Reshaping a nanobody against a heavy metal transporter

The starting design is a nanobody that rests its three CDR loops and part of its framework against the helices and a neighbouring loop of a heavy metal transporter from Mycoplasmatota. All structures and binding effects here come from computed models, and none is measured.

Target, possibly one domain of the protein: MKLIKYKMTGLTCEGCTCGHCGQPILIYLKCMDGILKVTPDFEEDMVLIEYDQDVISPKAIVDLVKNRGYSIDEI

Starting nanobody: QVQLQESGGGLVQAGGSLRLSCAASGTFSGIIFMGWYRQAPGKERELVAGINSNGDAAYADSVKGRFTISRDNAKNTVYLQMNSLKPEDTAVYYCAVDVLPDRDGYREYVYWGQGTQVTVSS

Folding the sequences together gives this model.
Amino acid sequence: MKLIKYKMTGLTCEGCTCGHCGQPILIYLKCMDGILKVTPDFEEDMVLIEYDQDVISPKAIVDLVKNRGYSIDEI
Amino acid sequence: QVQLQESGGGLVQAGGSLRLSCAASGTFSGIIFMGWYRQAPGKERELVAGINSNGDAAYADSVKGRFTISRDNAKNTVYLQMNSLKPEDTAVYYCAVDVLPDRDGYREYVYWGQGTQVTVSS
């Protein structure tokens, strides 16, 4: 198990730090094999992911999130 | 390559039920996500429900308590049981299946079904 932090644009709605605009991508991540925990930081547009490196790689996570139309970069 | 076969849509009166199915077949190293999206006319496609291979499921707030996602790993099939349907559930429903990239690099990460119309009349 490993931890990785991503900058992810679109977790917050315009003009607030609430997380409802990011709910679809957070639900998607929580339902992905190899993802153990997803901890958003809505104030910083960041997400901390605990993942099983034997199941999924950081590159696969990035590619799959980008395929869903979200901006994502490793910090 | 992955082929998706969706079924189960149609026309139903408000308060009714439908069950959608989506079977994945073909060549892939592993399925890491199965889920359902929907798109109403003039709207963005939205996530309805997702499920991992352990059976951990999550739902959009708009369907929680009414829809149930399930998965048969032996058949690579995902289901959406839709109960207490409302006119606002009217949309084209799309199955989505994510696979791990294979080593030859020719495969897409995400596969989408062709879509199944669900229409809920009042």

Numbering runs sequentially along each chain, without an antibody scheme. The binder's Ile32 and Ser53 hydrogen-bond to target Asp33, while its Phe33, Leu47 and Asn52 cover a patch around target Tyr28 and Cys31. Binder Tyr37 and Asp98 hold target Arg68, with binder Tyr109 and Val110 along the same helix. Each design is built on and compared with the reference, the best design so far.

Design 1 puts glycine in place of Ser53, asparagine in place of Asp56 and phenylalanine in place of Tyr109, and ranks far worse. Glycine keeps the backbone hydrogen bond to target Asp33 but lacks serine's side-chain bond. Position 109 shifts from target Asp63 and Leu64 to Asn67, which binder Val110 leaves. Either change could contribute.

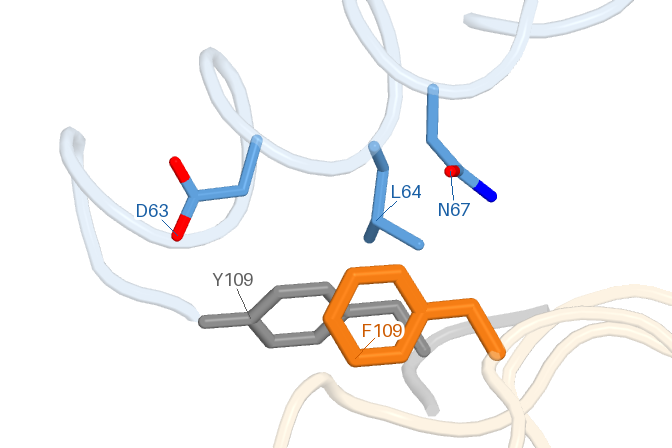
Phenylalanine (orange) in place of Tyr109 (gray), with target Asp63, Leu64 and Asn67 (blue). Throughout, dashed lines are the polar contacts of just the one model drawn; the discussion ignores those that don't recur across predictions.

Design 2, with arginine in place of Gly30, ranks better and becomes the reference. Glycine has no stable contact, whereas arginine forms a salt bridge with target Asp33 and lies against Val55. A long, positive side chain appears to suit this acidic loop.

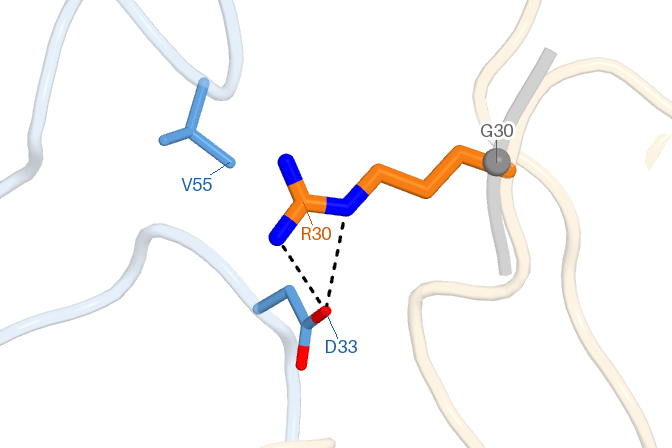
Arginine in place of Gly30, with target Asp33 and Val55.

Design 3 has valine in place of Ile51, glycine in place of Ser53 and arginine in place of Tyr59, and is predicted to bind more weakly. Positions 51 and 59 only graze the target, before and after. Serine's side-chain bond to target Asp33 disappears again, making it the likeliest cause.

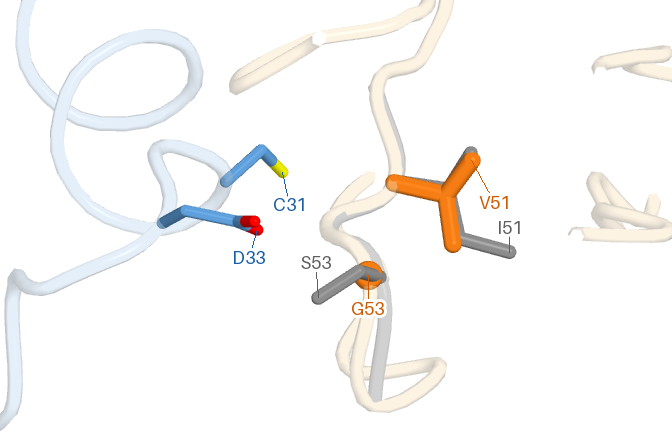
Glycine in place of Ser53 and valine in place of Ile51, with target Cys31 and Asp33.

With tyrosine in place of Asn52, glutamine in place of Asp98 and arginine in place of Tyr109, design 4 ranks far worse. It cannot be placed reliably on the target. In the reference, Asp98 hydrogen-bonds to target Tyr28 and forms a salt bridge with Arg68, a charge pairing that neutral glutamine cannot reproduce.

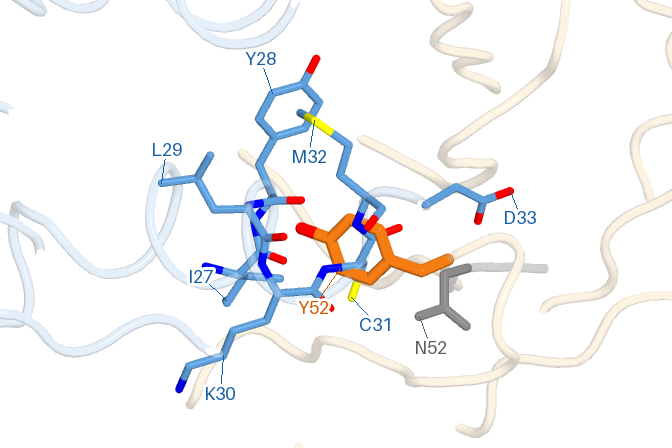
Tyrosine in place of Asn52, overlaid on the reference pose, with target Ile27 through Asp33.

Design 5 carries lysine in place of Ile31, valine in place of Ile32 and leucine in place of Phe33, and ranks far worse. Its binding position is uncertain. Ile32 normally touches target Met32 and Leu64, and Phe33 target Tyr28 and Cys31, so smaller side chains may underfill this hydrophobic patch.

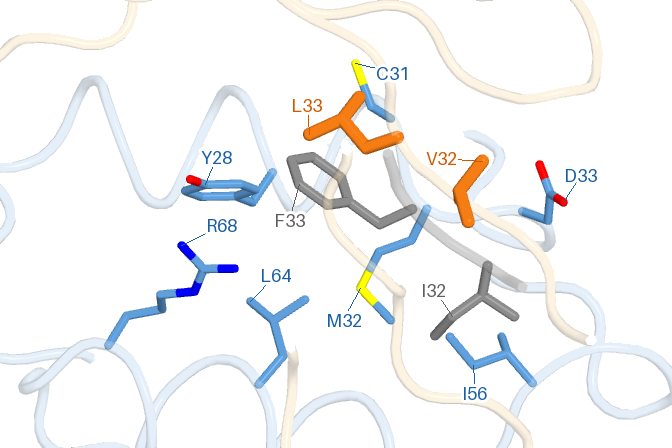
Leucine in place of Phe33 and valine in place of Ile32, with target Tyr28, Cys31, Met32 and Leu64.

Methionine in place of both Gly50 and Asn52, plus leucine in place of Ala57, makes design 6 rank far worse. No dependable arrangement emerges. The original residues are all small and near target Cys31, which suggests crowding.

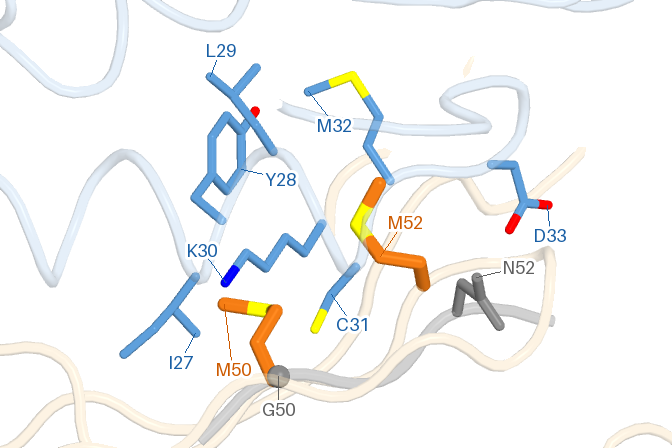
Methionine in place of Asn52 and Gly50, overlaid on the reference pose, with target Ile27 through Asp33.

Design 7, with glutamine in place of Ile32, is predicted to bind more weakly. The backbone hydrogen bond to target Asp33 survives, but the side chain trades target Met32 for Ile56. A polar amide probably suits these oily neighbours less well.

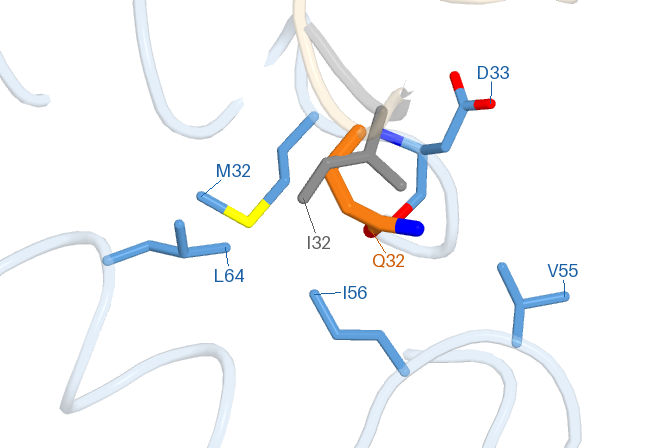
Glutamine in place of Ile32, with target Met32, Asp33, Ile56 and Leu64.

Design 8 puts leucine in place of Pro101 and ranks about the same, so it is not kept. Neither residue holds a contact with the target. Elsewhere, binder Glu108 gains packing and a salt bridge to target Lys59, while binder Tyr37 loses packing against target Arg68.

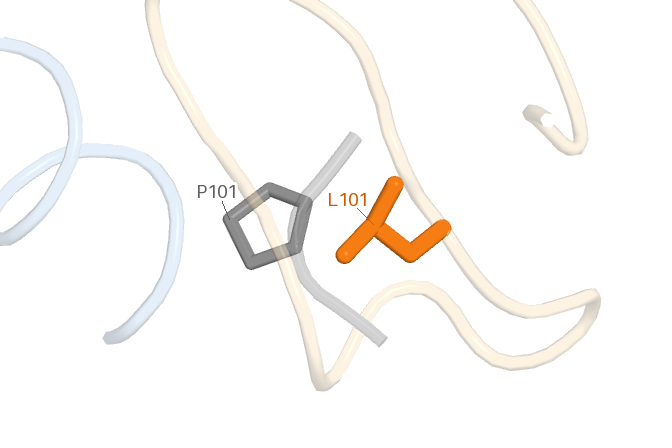
Leucine in place of Pro101, with the reference binder overlaid on the new pose.

Design 9 has leucine in place of Ile32, tyrosine in place of Leu100 and aspartate in place of Val110. It is predicted to bind more tightly, and all three carry forward. Where Leu100 merely brushes the target, tyrosine lies against target Ile56 and Ala60 and hydrogen-bonds to Ser57. Leu32 keeps its backbone bond but loses packing, and Asp110 only skims target Arg68, though their charges are complementary. Tyrosine is a plausible contributor, but its effect is not isolated.

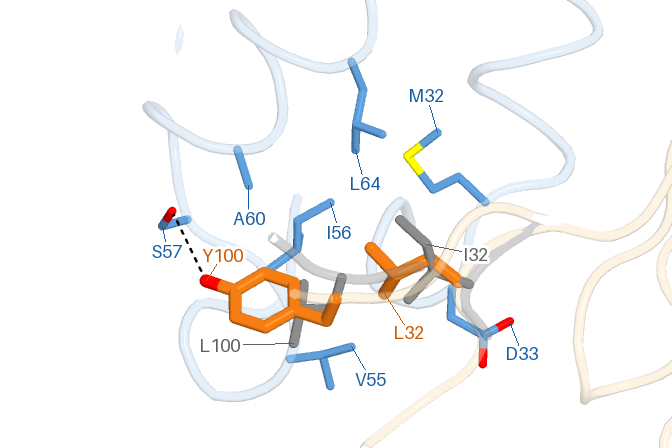
Leucine in place of Ile32 and tyrosine in place of Leu100, with target Asp33, Ile56, Ser57 and Ala60.

With leucine in place of Gly105, glutamate in place of Tyr106 and phenylalanine in place of Glu108, design 10 ranks better and becomes the reference. These CDR3 positions go from no lasting contact to engaging the target: Leu105 meets target Asp54 and Val55, Glu106 target Lys59, and Phe108 target Asp63, Leu64 and Asn67. The broader coverage seems to outweigh binder Tyr109 letting go of target Ala60 and Asp63.

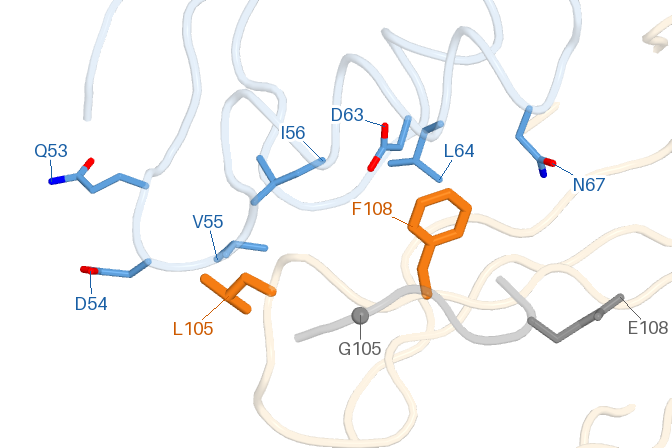
Leucine in place of Gly105 and phenylalanine in place of Glu108, with the earlier binder overlaid and target Asp54, Val55, Asp63, Leu64 and Asn67.

Design 11 carries valine in place of Leu32, histidine in place of Ala57 and alanine in place of Leu105, and ranks far worse. Alanine no longer reaches target Asp54 and Val55, and binder Arg30 and Asp98 lose some packing. Val32 keeps its predecessor's contacts, and gains elsewhere apparently fail to compensate.

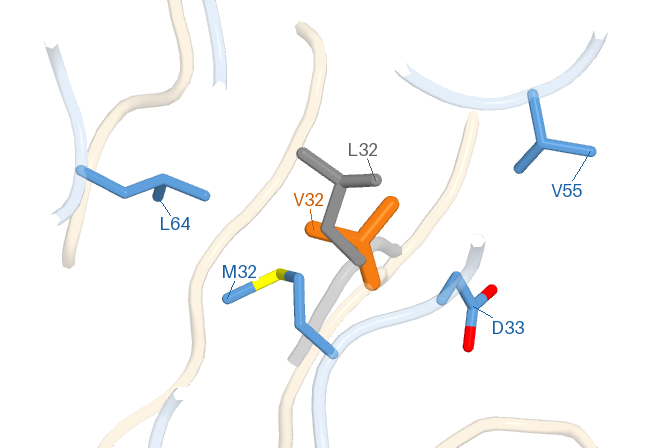
Valine in place of Leu32, with target Met32, Asp33, Val55 and Leu64.

Design 12 puts tyrosine in place of both Ser53 and Ala57 and tryptophan in place of Glu106, and is predicted to bind far more weakly. Its placement is unreliable. Bulky rings may not fit where serine bonds to target Asp33 or glutamate meets target Lys59.

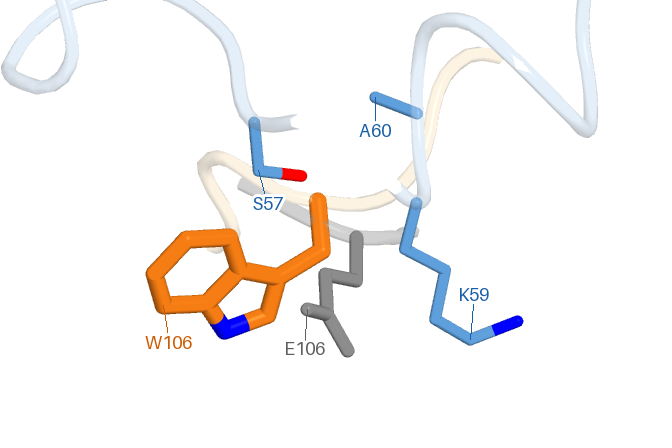
Tryptophan in place of Glu106, with target Ser57, Lys59 and Ala60.

Tyrosine in place of Arg30, leucine in place of Phe33 and aspartate in place of Ser53 make design 13 rank far worse. The model offers no trustworthy contacts. Removing the positive partner of target Asp33 while adding a negative neighbour is probably unfavorable, and the binder also loses its ring against target Tyr28.

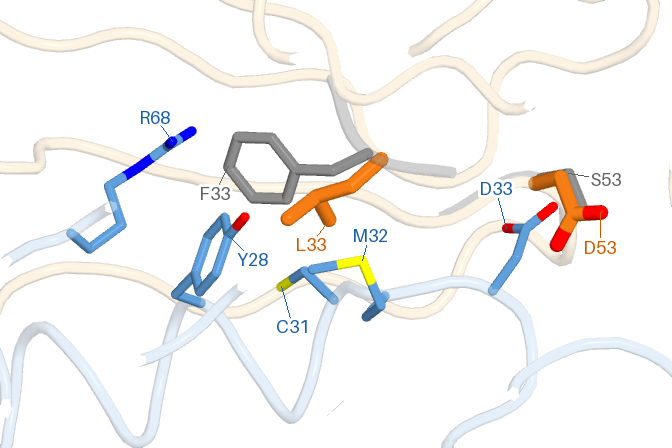
Leucine in place of Phe33 and aspartate in place of Ser53, overlaid on the reference pose, with target Tyr28, Cys31 and Asp33.

Design 14, with serine in place of Tyr59, ranks about level with the reference, which stays. Either side chain only brushes target Ile27, so the ring seems to add little.

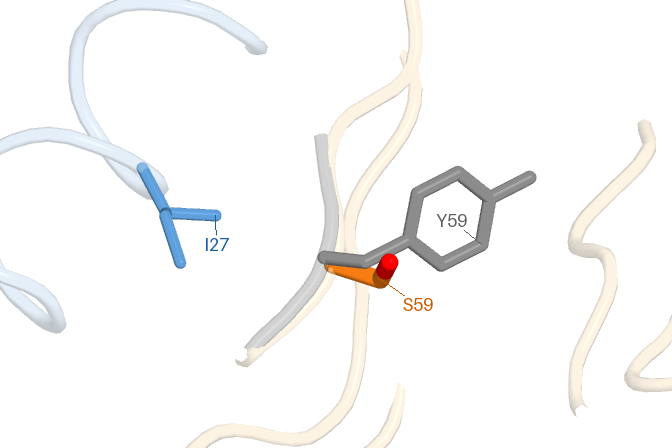
Serine in place of Tyr59, with target Ile27.

Design 15 has tyrosine in place of both Asn52 and Asp110 and histidine in place of Phe108, and ranks far worse. It finds no convincing fit. In the reference, Asp110 now hydrogen-bonds to target Asn67 and forms a salt bridge with Arg68, which uncharged tyrosine cannot make. Bulk at position 52 is also suspect, as in designs 4 and 6.

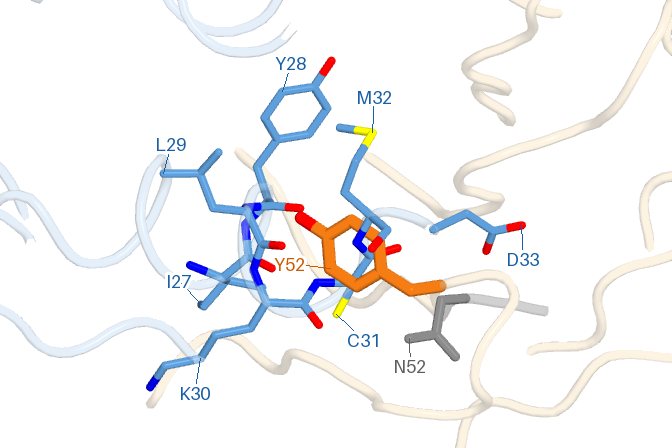
Tyrosine in place of Asn52, overlaid on the reference pose, with target Ile27 through Asp33.

With asparagine in place of Leu32 and tyrosine in place of both Phe33 and Asp98, design 16 is predicted to bind far more weakly. Its pose is unresolved. Possible causes are new polar groups beside target Met32 and the loss of a negative partner for target Arg68.

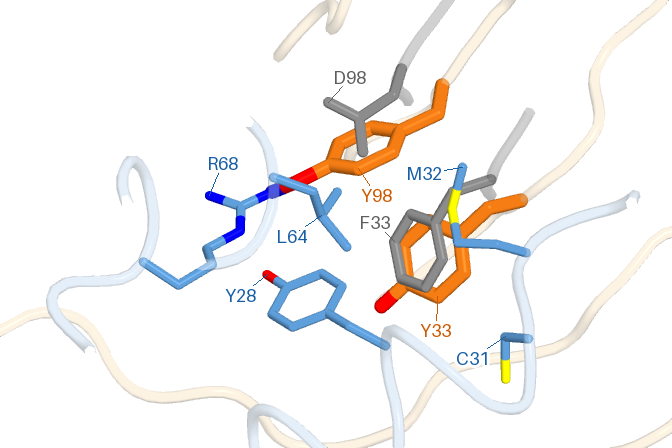
Tyrosine in place of Asp98 and Phe33, with target Tyr28, Met32, Leu64 and Arg68.

Design 17 carries valine in place of Ala57, phenylalanine in place of Tyr100 and glutamine in place of Glu106. It ranks about the same and is not kept. Position 100 exchanges its hydrogen bond, now to the backbone of target Val55, for packing against Ile56 and Ala60. Gln106 still meets target Lys59, and binder Leu105 gains a backbone bond to target Ser57, so gains and losses may cancel.

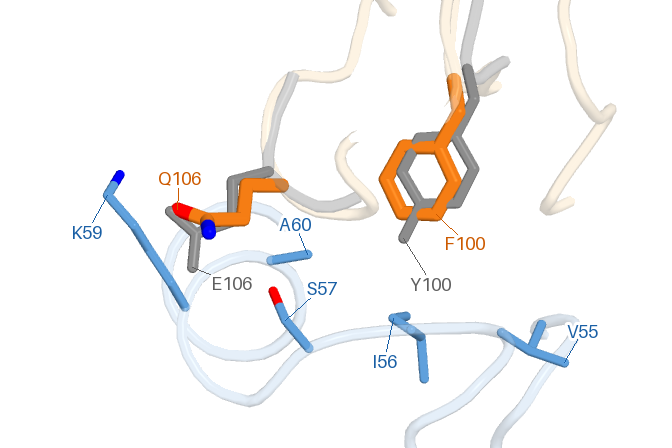
Phenylalanine in place of Tyr100 and glutamine in place of Glu106, with target Val55, Ile56, Lys59 and Ala60.

The best overall is design 10, which ranks far better than the start and carries Arg30, Leu32, Tyr100, Leu105, Glu106, Phe108 and Asp110.

Its sequence: QVQLQESGGGLVQAGGSLRLSCAASGTFSRILFMGWYRQAPGKERELVAGINSNGDAAYADSVKGRFTISRDNAKNTVYLQMNSLKPEDTAVYYCAVDVYPDRDLERFYDYWGQGTQVTVSS

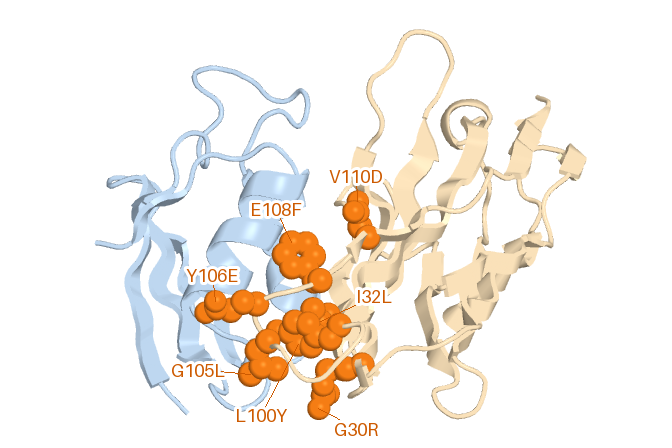
The whole complex, with the target pale blue, the binder pale orange and side chains that differ from the start as orange spheres.

The predictions favor a binder that surrounds target Asp33 with arginine at 30, serine at 53 and a backbone bond from 32. They favor hydrophobic side chains at 32 and 47 and phenylalanine at 33 over the patch around target Tyr28 and Met32, with Tyr37 and aspartates at 98 and 110 facing target Arg68. In CDR3 they prefer aromatic rings at 100 and 108 and leucine at 105, while binder positions 59 and 101 tolerate the substitutions tried.

They disfavor bulk at binder positions 50, 52 and 53, glycine at 53, polar side chains at 32, replacement of Phe33, and loss of the charges facing target Asp33 and Arg68. Most of these preferences are inferred from grouped substitutions, whereas the benefit of arginine at 30 and the cost of glutamine at 32 are each seen alone.